Side-chain edits in a minibinder against a Streptomyces tetratricopeptide repeat-containing protein

The target, a tetratricopeptide repeat-containing protein from Streptomyces, is modelled with this sequence: MQLGRLDLAERTLRGALGQVALAEGQSFRRRGVVLANLAAIGVKRKDPEQVVAYGRQALHLAQESSSGYVVRRLQALRADFGGLAHDVRVAELDAEIDALSATHREG

The starting design is an 88-residue minibinder: PSARTILRIMLRSFKLEGIAFKIIYGDDPEGEENFKKDVVKQLKDLIEELKKAVKKKMGDTKEAKELIKDMKEEAKEFAKNLNKELDQ

This is the structural model for those sequences.
């Protein structure tokens, strides 16, 4: 049931990613937030591969950005990991988000 | 792309993100309010960036000031309508 809605959400977010790409010259944090939400779909699907793939892209952009918006979205993602955190790759992502949050509190 | 075009592209991305947020997180009033606050803050930052770009290209002309005013009005209207769209 929820999987059909998640497919719609993913298509919608990929559309948002396409819109942000049209404004590429603006170096906006928007791409990172959209990627974090795509990772959140992976969380709802209980799919650690999707979580890590999109989550690491969002993390990379957060490290390049001075904005706290991407970090805040990644923090919200961690709250929903649950049993996914048993996957080594998800656990590594979780720790990296936590470390990044500590360095961007001022930000 | 022009400052106005960039604004409209980014407003569309905010709208799409809002639709996806409701699907992913459901009816979470506290989360929805935080999302709206984040969008407003990002929109203010975008408007300031676009203001600087307009002033750099057009100077402090009457045309530049009117364009900036129009973009601010469009962003304000978007934020107002965002509340309506998310409440549906």
């Amino acid at each position: 049931m929820q999987l059909g809605r998640l497919d719609l959400a993913e298509r919608t977010l990929r559309g948002a990613l396409g819109q942000v790409a049209l404004a590429e010259g603006q170096s906006f944090r928007r791409r990172g937030v959209v990627l974090a939400n795509l990772a959140a779909i992976g969380v709802k699907r209980k799919d650690p591969e999707q979580v890590v793939a999109y989550g690491r892209q969002a993390l990379h952009l957060a490290q390049e950005s001075s904005s706290g918006y991407v970090v805040r979205r990644l923090q919200a993602l961690r709250a929903d990991f649950g049993g996914l955190a048993h996957d080594v790759r998800v656990a590594e992502l979780d720790a990296e988000i936590d470390a990044l949050s500590a360095t961007h509190r001022e930000g | 792309p022009s400052a106005r075009t960039i604004l409209r592209i980014m407003l569309r991305s905010f709208k799409l993100e809002g639709i996806a947020f409701k699907i992913i997180y459901g009816d979470d009033p506290e989360g929805e309010e935080n999302f709206k606050k984040d969008v407003v803050k990002q929109l203010k930052d975008l408007i300031e960036e676009l203001k600087k770009a307009v002033k750099k290209k057009m100077g402090d002309t009457k045309e530049a000031k009117e364009l900036i005013k129009d973009m601010k009005e469009e962003a304000k209207e978007f934020a107002k309508n965002l509340n309506k769209e998310l409440d549906q």

The site is largely helical. Binder helix 1 lays I23, A20 and L16 along a mostly nonpolar stretch that includes target L8, A9, T12, L13 and A16, while binder E17 pairs with target R30 and R73. Helix 2 meets a more polar surface around target R29, Y69 and R72. Every structure and every verdict on binding is computed, not measured.

Each candidate is made from, and compared with, the template, meaning the best design so far. Residues belong to the binder unless marked as the target's.

1. I6V shortens a helix 1 residue that rests against target Q26. The candidate scores about level with the template and is not adopted. V6 only grazes target A23, and K41 gains a backbone hydrogen bond to target Y69. The original isoleucine contact appears to contribute little.

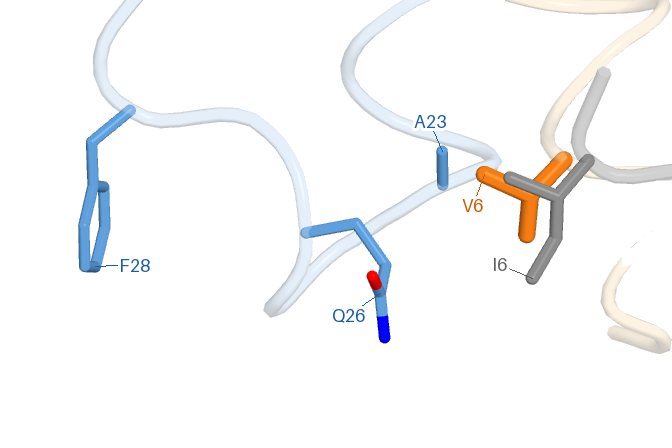
I6V near target A23, Q26 and F28, with the old side chain gray, the new one orange and target residues blue. These views use one predicted model apiece and draw its polar contacts as dashes; a bond that most other predictions lack is treated as absent in the text.

2. K41Y puts an aromatic ring in helix 2, where the lysine lies against target Y69. Predicted binding is essentially unchanged, and the template stays. Y41 makes no lasting contact with the target, which suggests that the lysine's packing is dispensable.

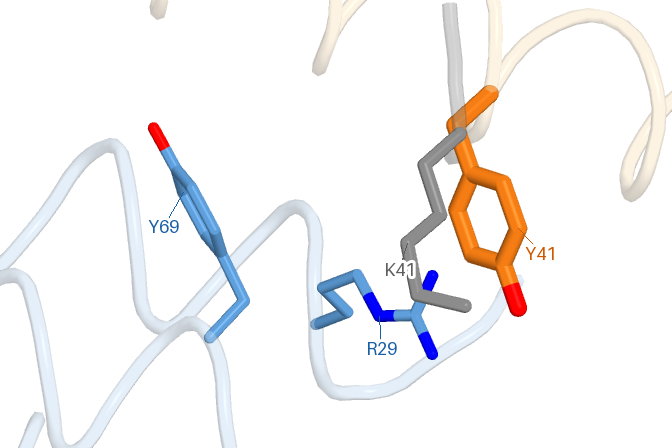
K41Y beside target R29 and Y69.

3. E49L replaces a helix 2 glutamate that just reaches target Q26. The edit is predicted to weaken binding and is dropped. No reliable bound arrangement emerges, so contacts cannot explain the loss, although an acid may suit the nearby target R29 better than leucine does.

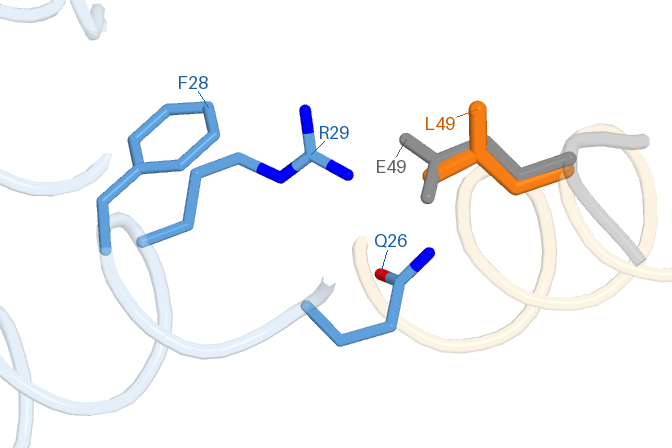
E49L with target Q26, F28 and R29.

4. I23D introduces an acid where the helix 1 isoleucine sits against target R5, L8 and A9. This candidate scores far below the template. Its placement on the target is uncertain, but aspartate probably sacrifices nonpolar packing and is costly to strip of water, even near an arginine.

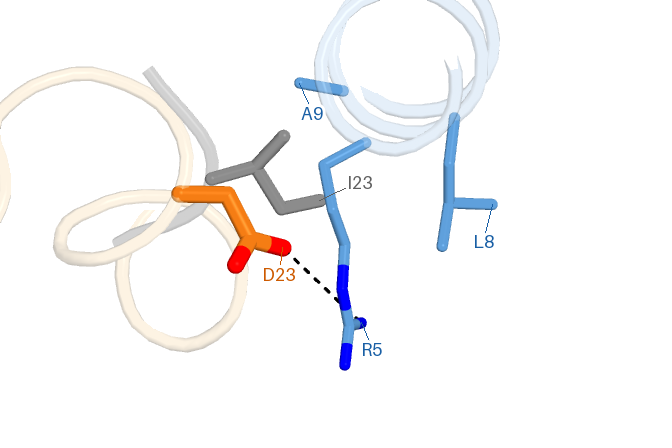
I23D facing target R5, L8 and A9.

5. A20V enlarges a helix 1 alanine that touches target L13. Binding is predicted to weaken, so alanine stays. The complex cannot be modelled with confidence; a branched side chain may be too bulky where the helices approach closely.

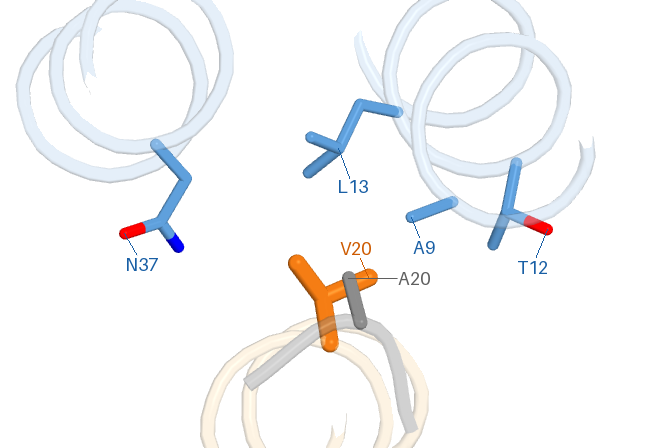
A20V among target A9, T12, L13 and N37.

6. M10W substitutes tryptophan for the helix 1 methionine lying against target A23 and R30. The result scores below the template, with no dependable binding geometry. Plausibly, flexible methionine fits a space that a large, rigid ring cannot.

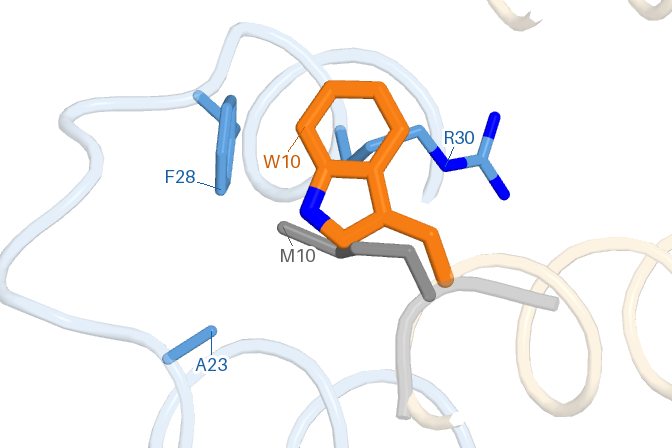
M10W laid onto the template's pose, near target A23, F28 and R30.

7. I6T+K41D alters the residues that contact target Q26 and Y69, respectively. The pair makes little predicted difference and is not kept. T6 brushes target A23, D41 packs against target Y69 with a backbone hydrogen bond, and L16 loses contact with target G15. Neither original side chain seems essential.

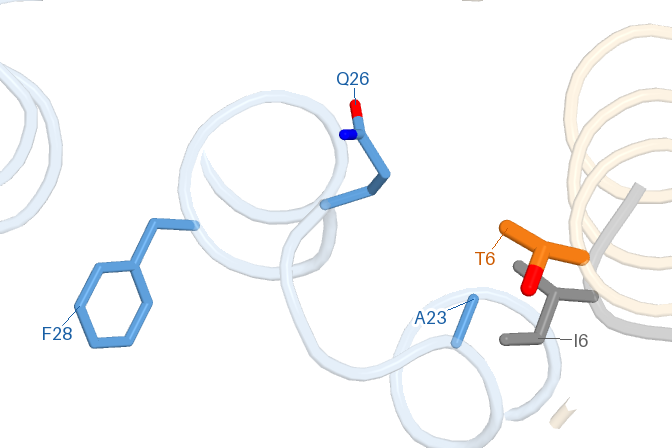
I6T near target A23, Q26 and F28.

8. I9L moves the branch point of a helix 1 side chain that meets target Q19 and L22. The candidate scores on a par with the template, which stands. L9 keeps both contacts and adds target A23, while Y25 reaches target R73. Additional contacts evidently need not strengthen predicted binding.

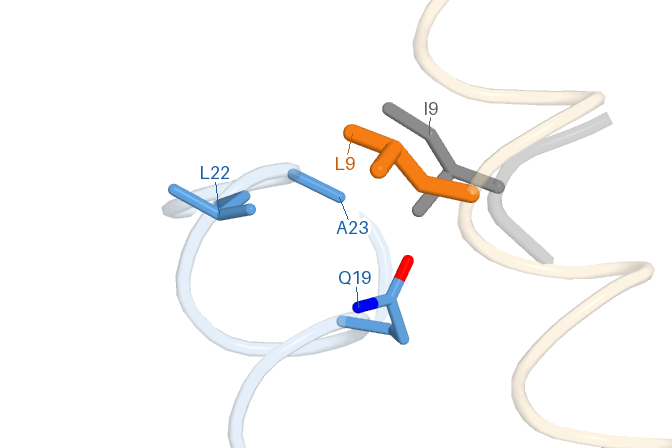
I9L beside target Q19, L22 and A23.

9. E17Y replaces the helix 1 glutamate that forms salt bridges with target R30 and R73 and a hydrogen bond with target N37. The edit is predicted to weaken binding severely and is rejected. No trustworthy complex results, but a bulky, neutral ring presumably cannot stand in for a carboxylate between two arginines.

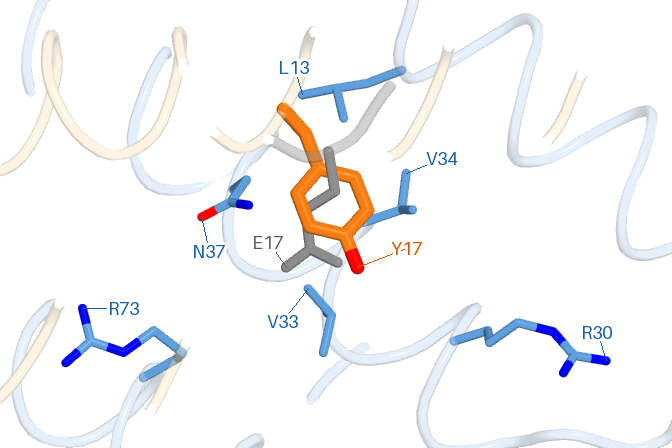
E17Y amid target L13, R30, V33, V34, N37 and R73.

10. I9Y+G31K changes the isoleucine against target Q19 and L22, together with a helix 2 glycine that has no stable target contact. The candidate scores far above the template and replaces it. Y9 lies on target L22 and A23, and K31 forms a salt bridge with target D80. Elsewhere, D38 pairs with target R73, E49 bonds to target Q26 and R29, and I6 leaves target Q26. The new charge pair, broader aromatic packing and a helix steadied by removing glycine could all contribute, but neither edit is tested alone.

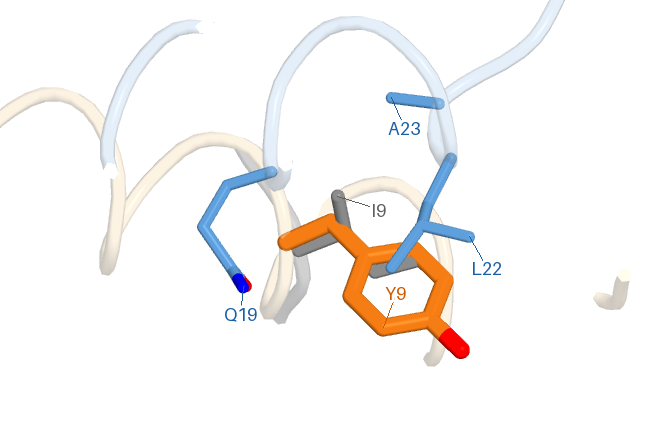
I9Y with target Q19, L22 and A23.

11. I24W enlarges a helix 1 residue resting on target I41 and K44. Predicted binding weakens, and isoleucine is retained. W24 keeps those partners and adds target N37 and A40. A20 gains target T12 and I23 a backbone hydrogen bond to target R5, but E49 loses its hydrogen bond to target Q26. The contacts do not readily explain the result; the large ring may disturb how the binder sits.

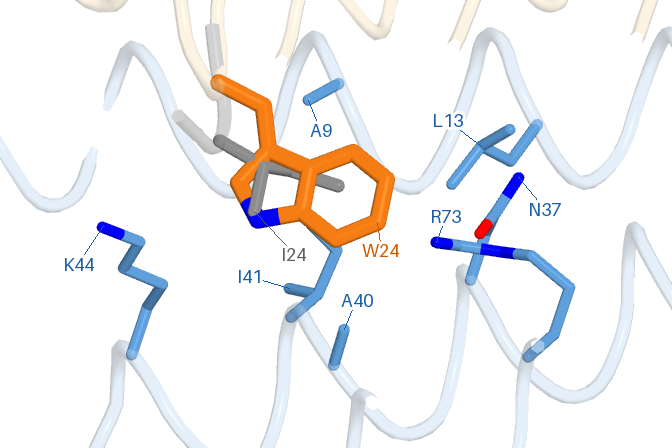
I24W among target residues including N37, A40, I41 and K44.

12. I6N places a small amide where isoleucine now touches target A23. The edit is predicted to strengthen binding and enters the template. N6 contacts target A23 and E24 and hydrogen-bonds to the latter's backbone. M10 also reaches target V20, and S13 gains a backbone hydrogen bond to target R30. Asparagine probably suits this target loop because it engages the exposed backbone, which neither valine nor threonine does in the earlier candidates.

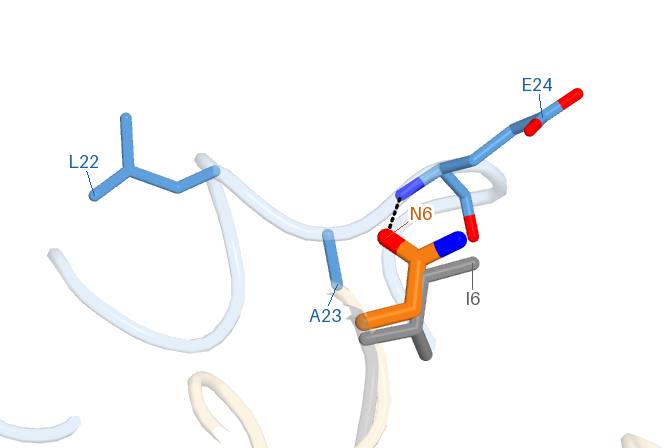
I6N beside target L22, A23 and E24.

13. E32I exchanges a helix 2 glutamate with no persistent target contact for a nonpolar residue. The candidate scores above the template and succeeds it. I32 likewise stays off the target, but Y25 now meets target A40 and F35 meets target R73. The benefit is presumably indirect, perhaps through altered packing within the binder.

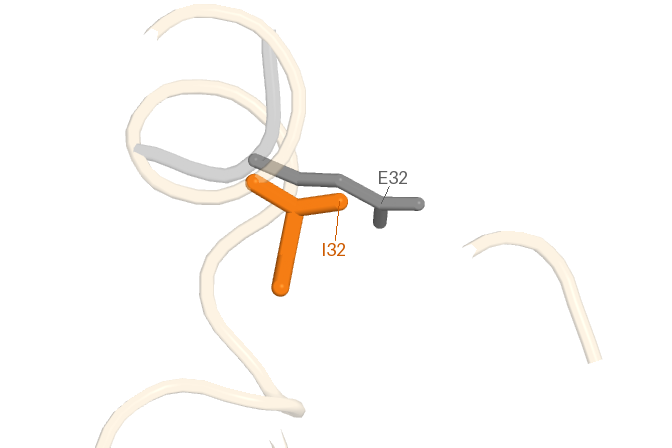
E32I, with no target residue close enough to be drawn.

14. I23Y brings a ring to the position facing target R5, L8 and A9. Predicted binding holds steady, and the template keeps isoleucine. Y23 preserves that packing and makes a backbone hydrogen bond to target R5, while I24 gains target A9. Set against I23D, this suggests that nonpolar surface matters more here than exact shape.

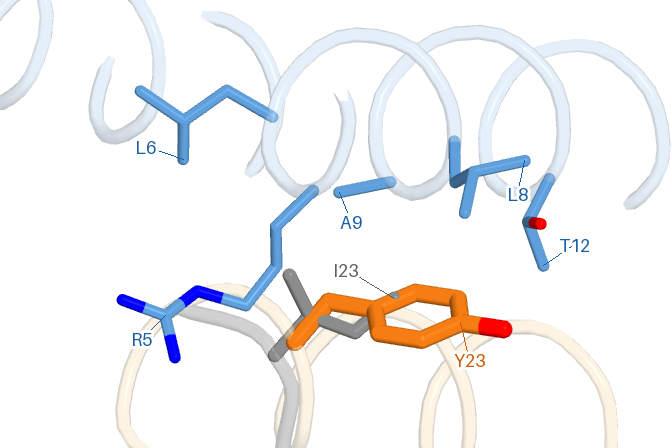
I23Y facing target R5, L6, L8, A9 and T12.

15. Y9L+D45P replaces the tyrosine on target L22 and A23 and the helix 2 aspartate that packs against and hydrogen-bonds to target Y69. The pair scores below the template and is discarded. L9 retains the tyrosine's partners, but P45 only skims target Q26, R29 and Y69, and D38 loses its contact with target Y69. Proline is a reasonable suspect, since it removes the hydrogen bond and tends to distort helices, though losing the ring at position 9 may also matter.

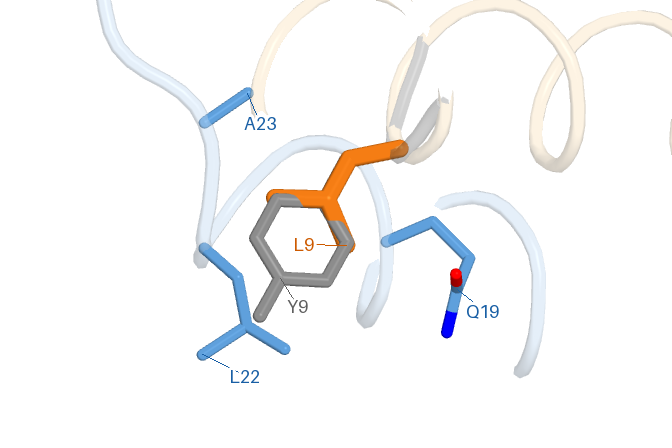
Y9L near target Q19, L22 and A23.

16. N6T+Q42E alters the asparagine bonded to the backbone of target E24 and a helix 2 glutamine that hydrogen-bonds to target R30 and touches target Y69. Together the edits are predicted to weaken binding, and neither is kept. T6 merely brushes target A23, whereas E42 forms a salt bridge with target R30 and still meets target Y69. S13 loses its backbone bond to target R30, and D38 its contact with target Y69. Losing the loop hydrogen bond may outweigh the new salt bridge, but the two effects are not separated.

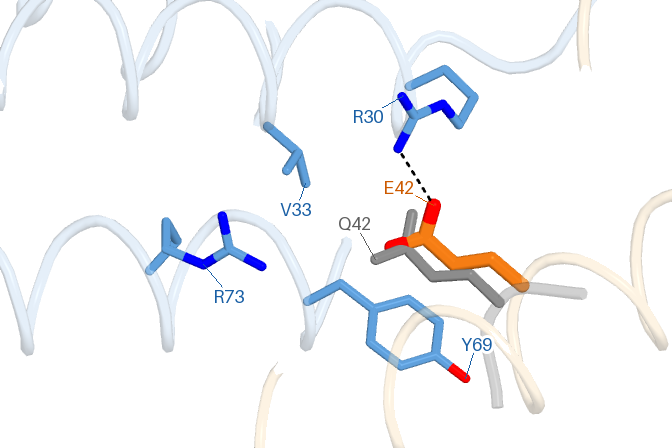
Q42E with target R30, V33, Y69 and R73.

17. E49D shortens the helix 2 acid paired with target R29. The candidate scores about the same as the template, which is retained. D49 preserves the salt bridge. Given the result for E49L, charge seems to count for more than length here.

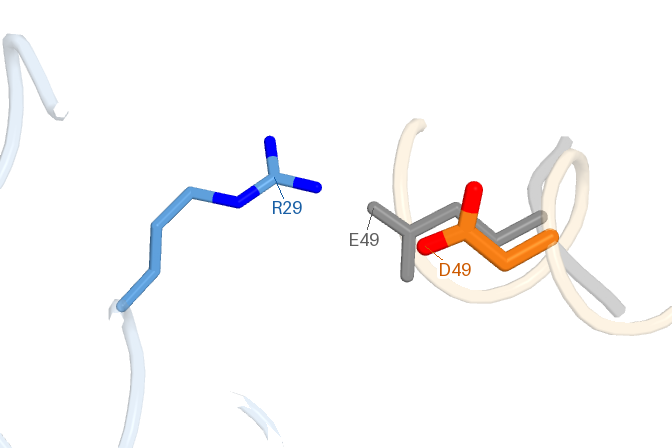
E49D beside target R29.

The best design carries I6N+I9Y+G31K+E32I and scores far above the start, with a confidently predicted interface. Its sequence is: PSARTNLRYMLRSFKLEGIAFKIIYGDDPEKIENFKKDVVKQLKDLIEELKKAVKKKMGDTKEAKELIKDMKEEAKEFAKNLNKELDQ

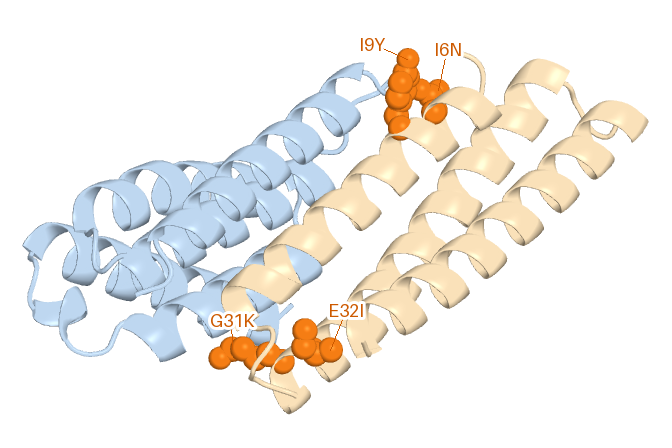
The whole final complex, with the target pale blue, the binder pale orange and side chains that differ from the start as orange spheres.

For this target, the predictions favor a helix 1 that combines close nonpolar packing with an acid at position 17, set between target R30 and R73. They prefer a small alanine at 20, isoleucine or tyrosine at 23, isoleucine at 24 and flexible methionine at 10. At position 6, they favor asparagine, which can bond to the backbone of the target's loop at E24.

On helix 2, the favored design offers complementary polar groups: D38 to target R72 and R73, Q42 to target R30, D45 to target Y69, and an acid of either length at 49 to target R29. K31, opposite target D80, is favored jointly with Y9 on helix 1. Isoleucine at 32 helps without steady target contact, and position 41 is tolerant.

The predictions disfavor tyrosine in place of the acid at 17 and aspartate at 23 most strongly. They also argue against extra bulk at 10, 20 or 24 and leucine at 49. Proline at 45 and glutamate at 42 warrant caution, although each appears only alongside a second edit.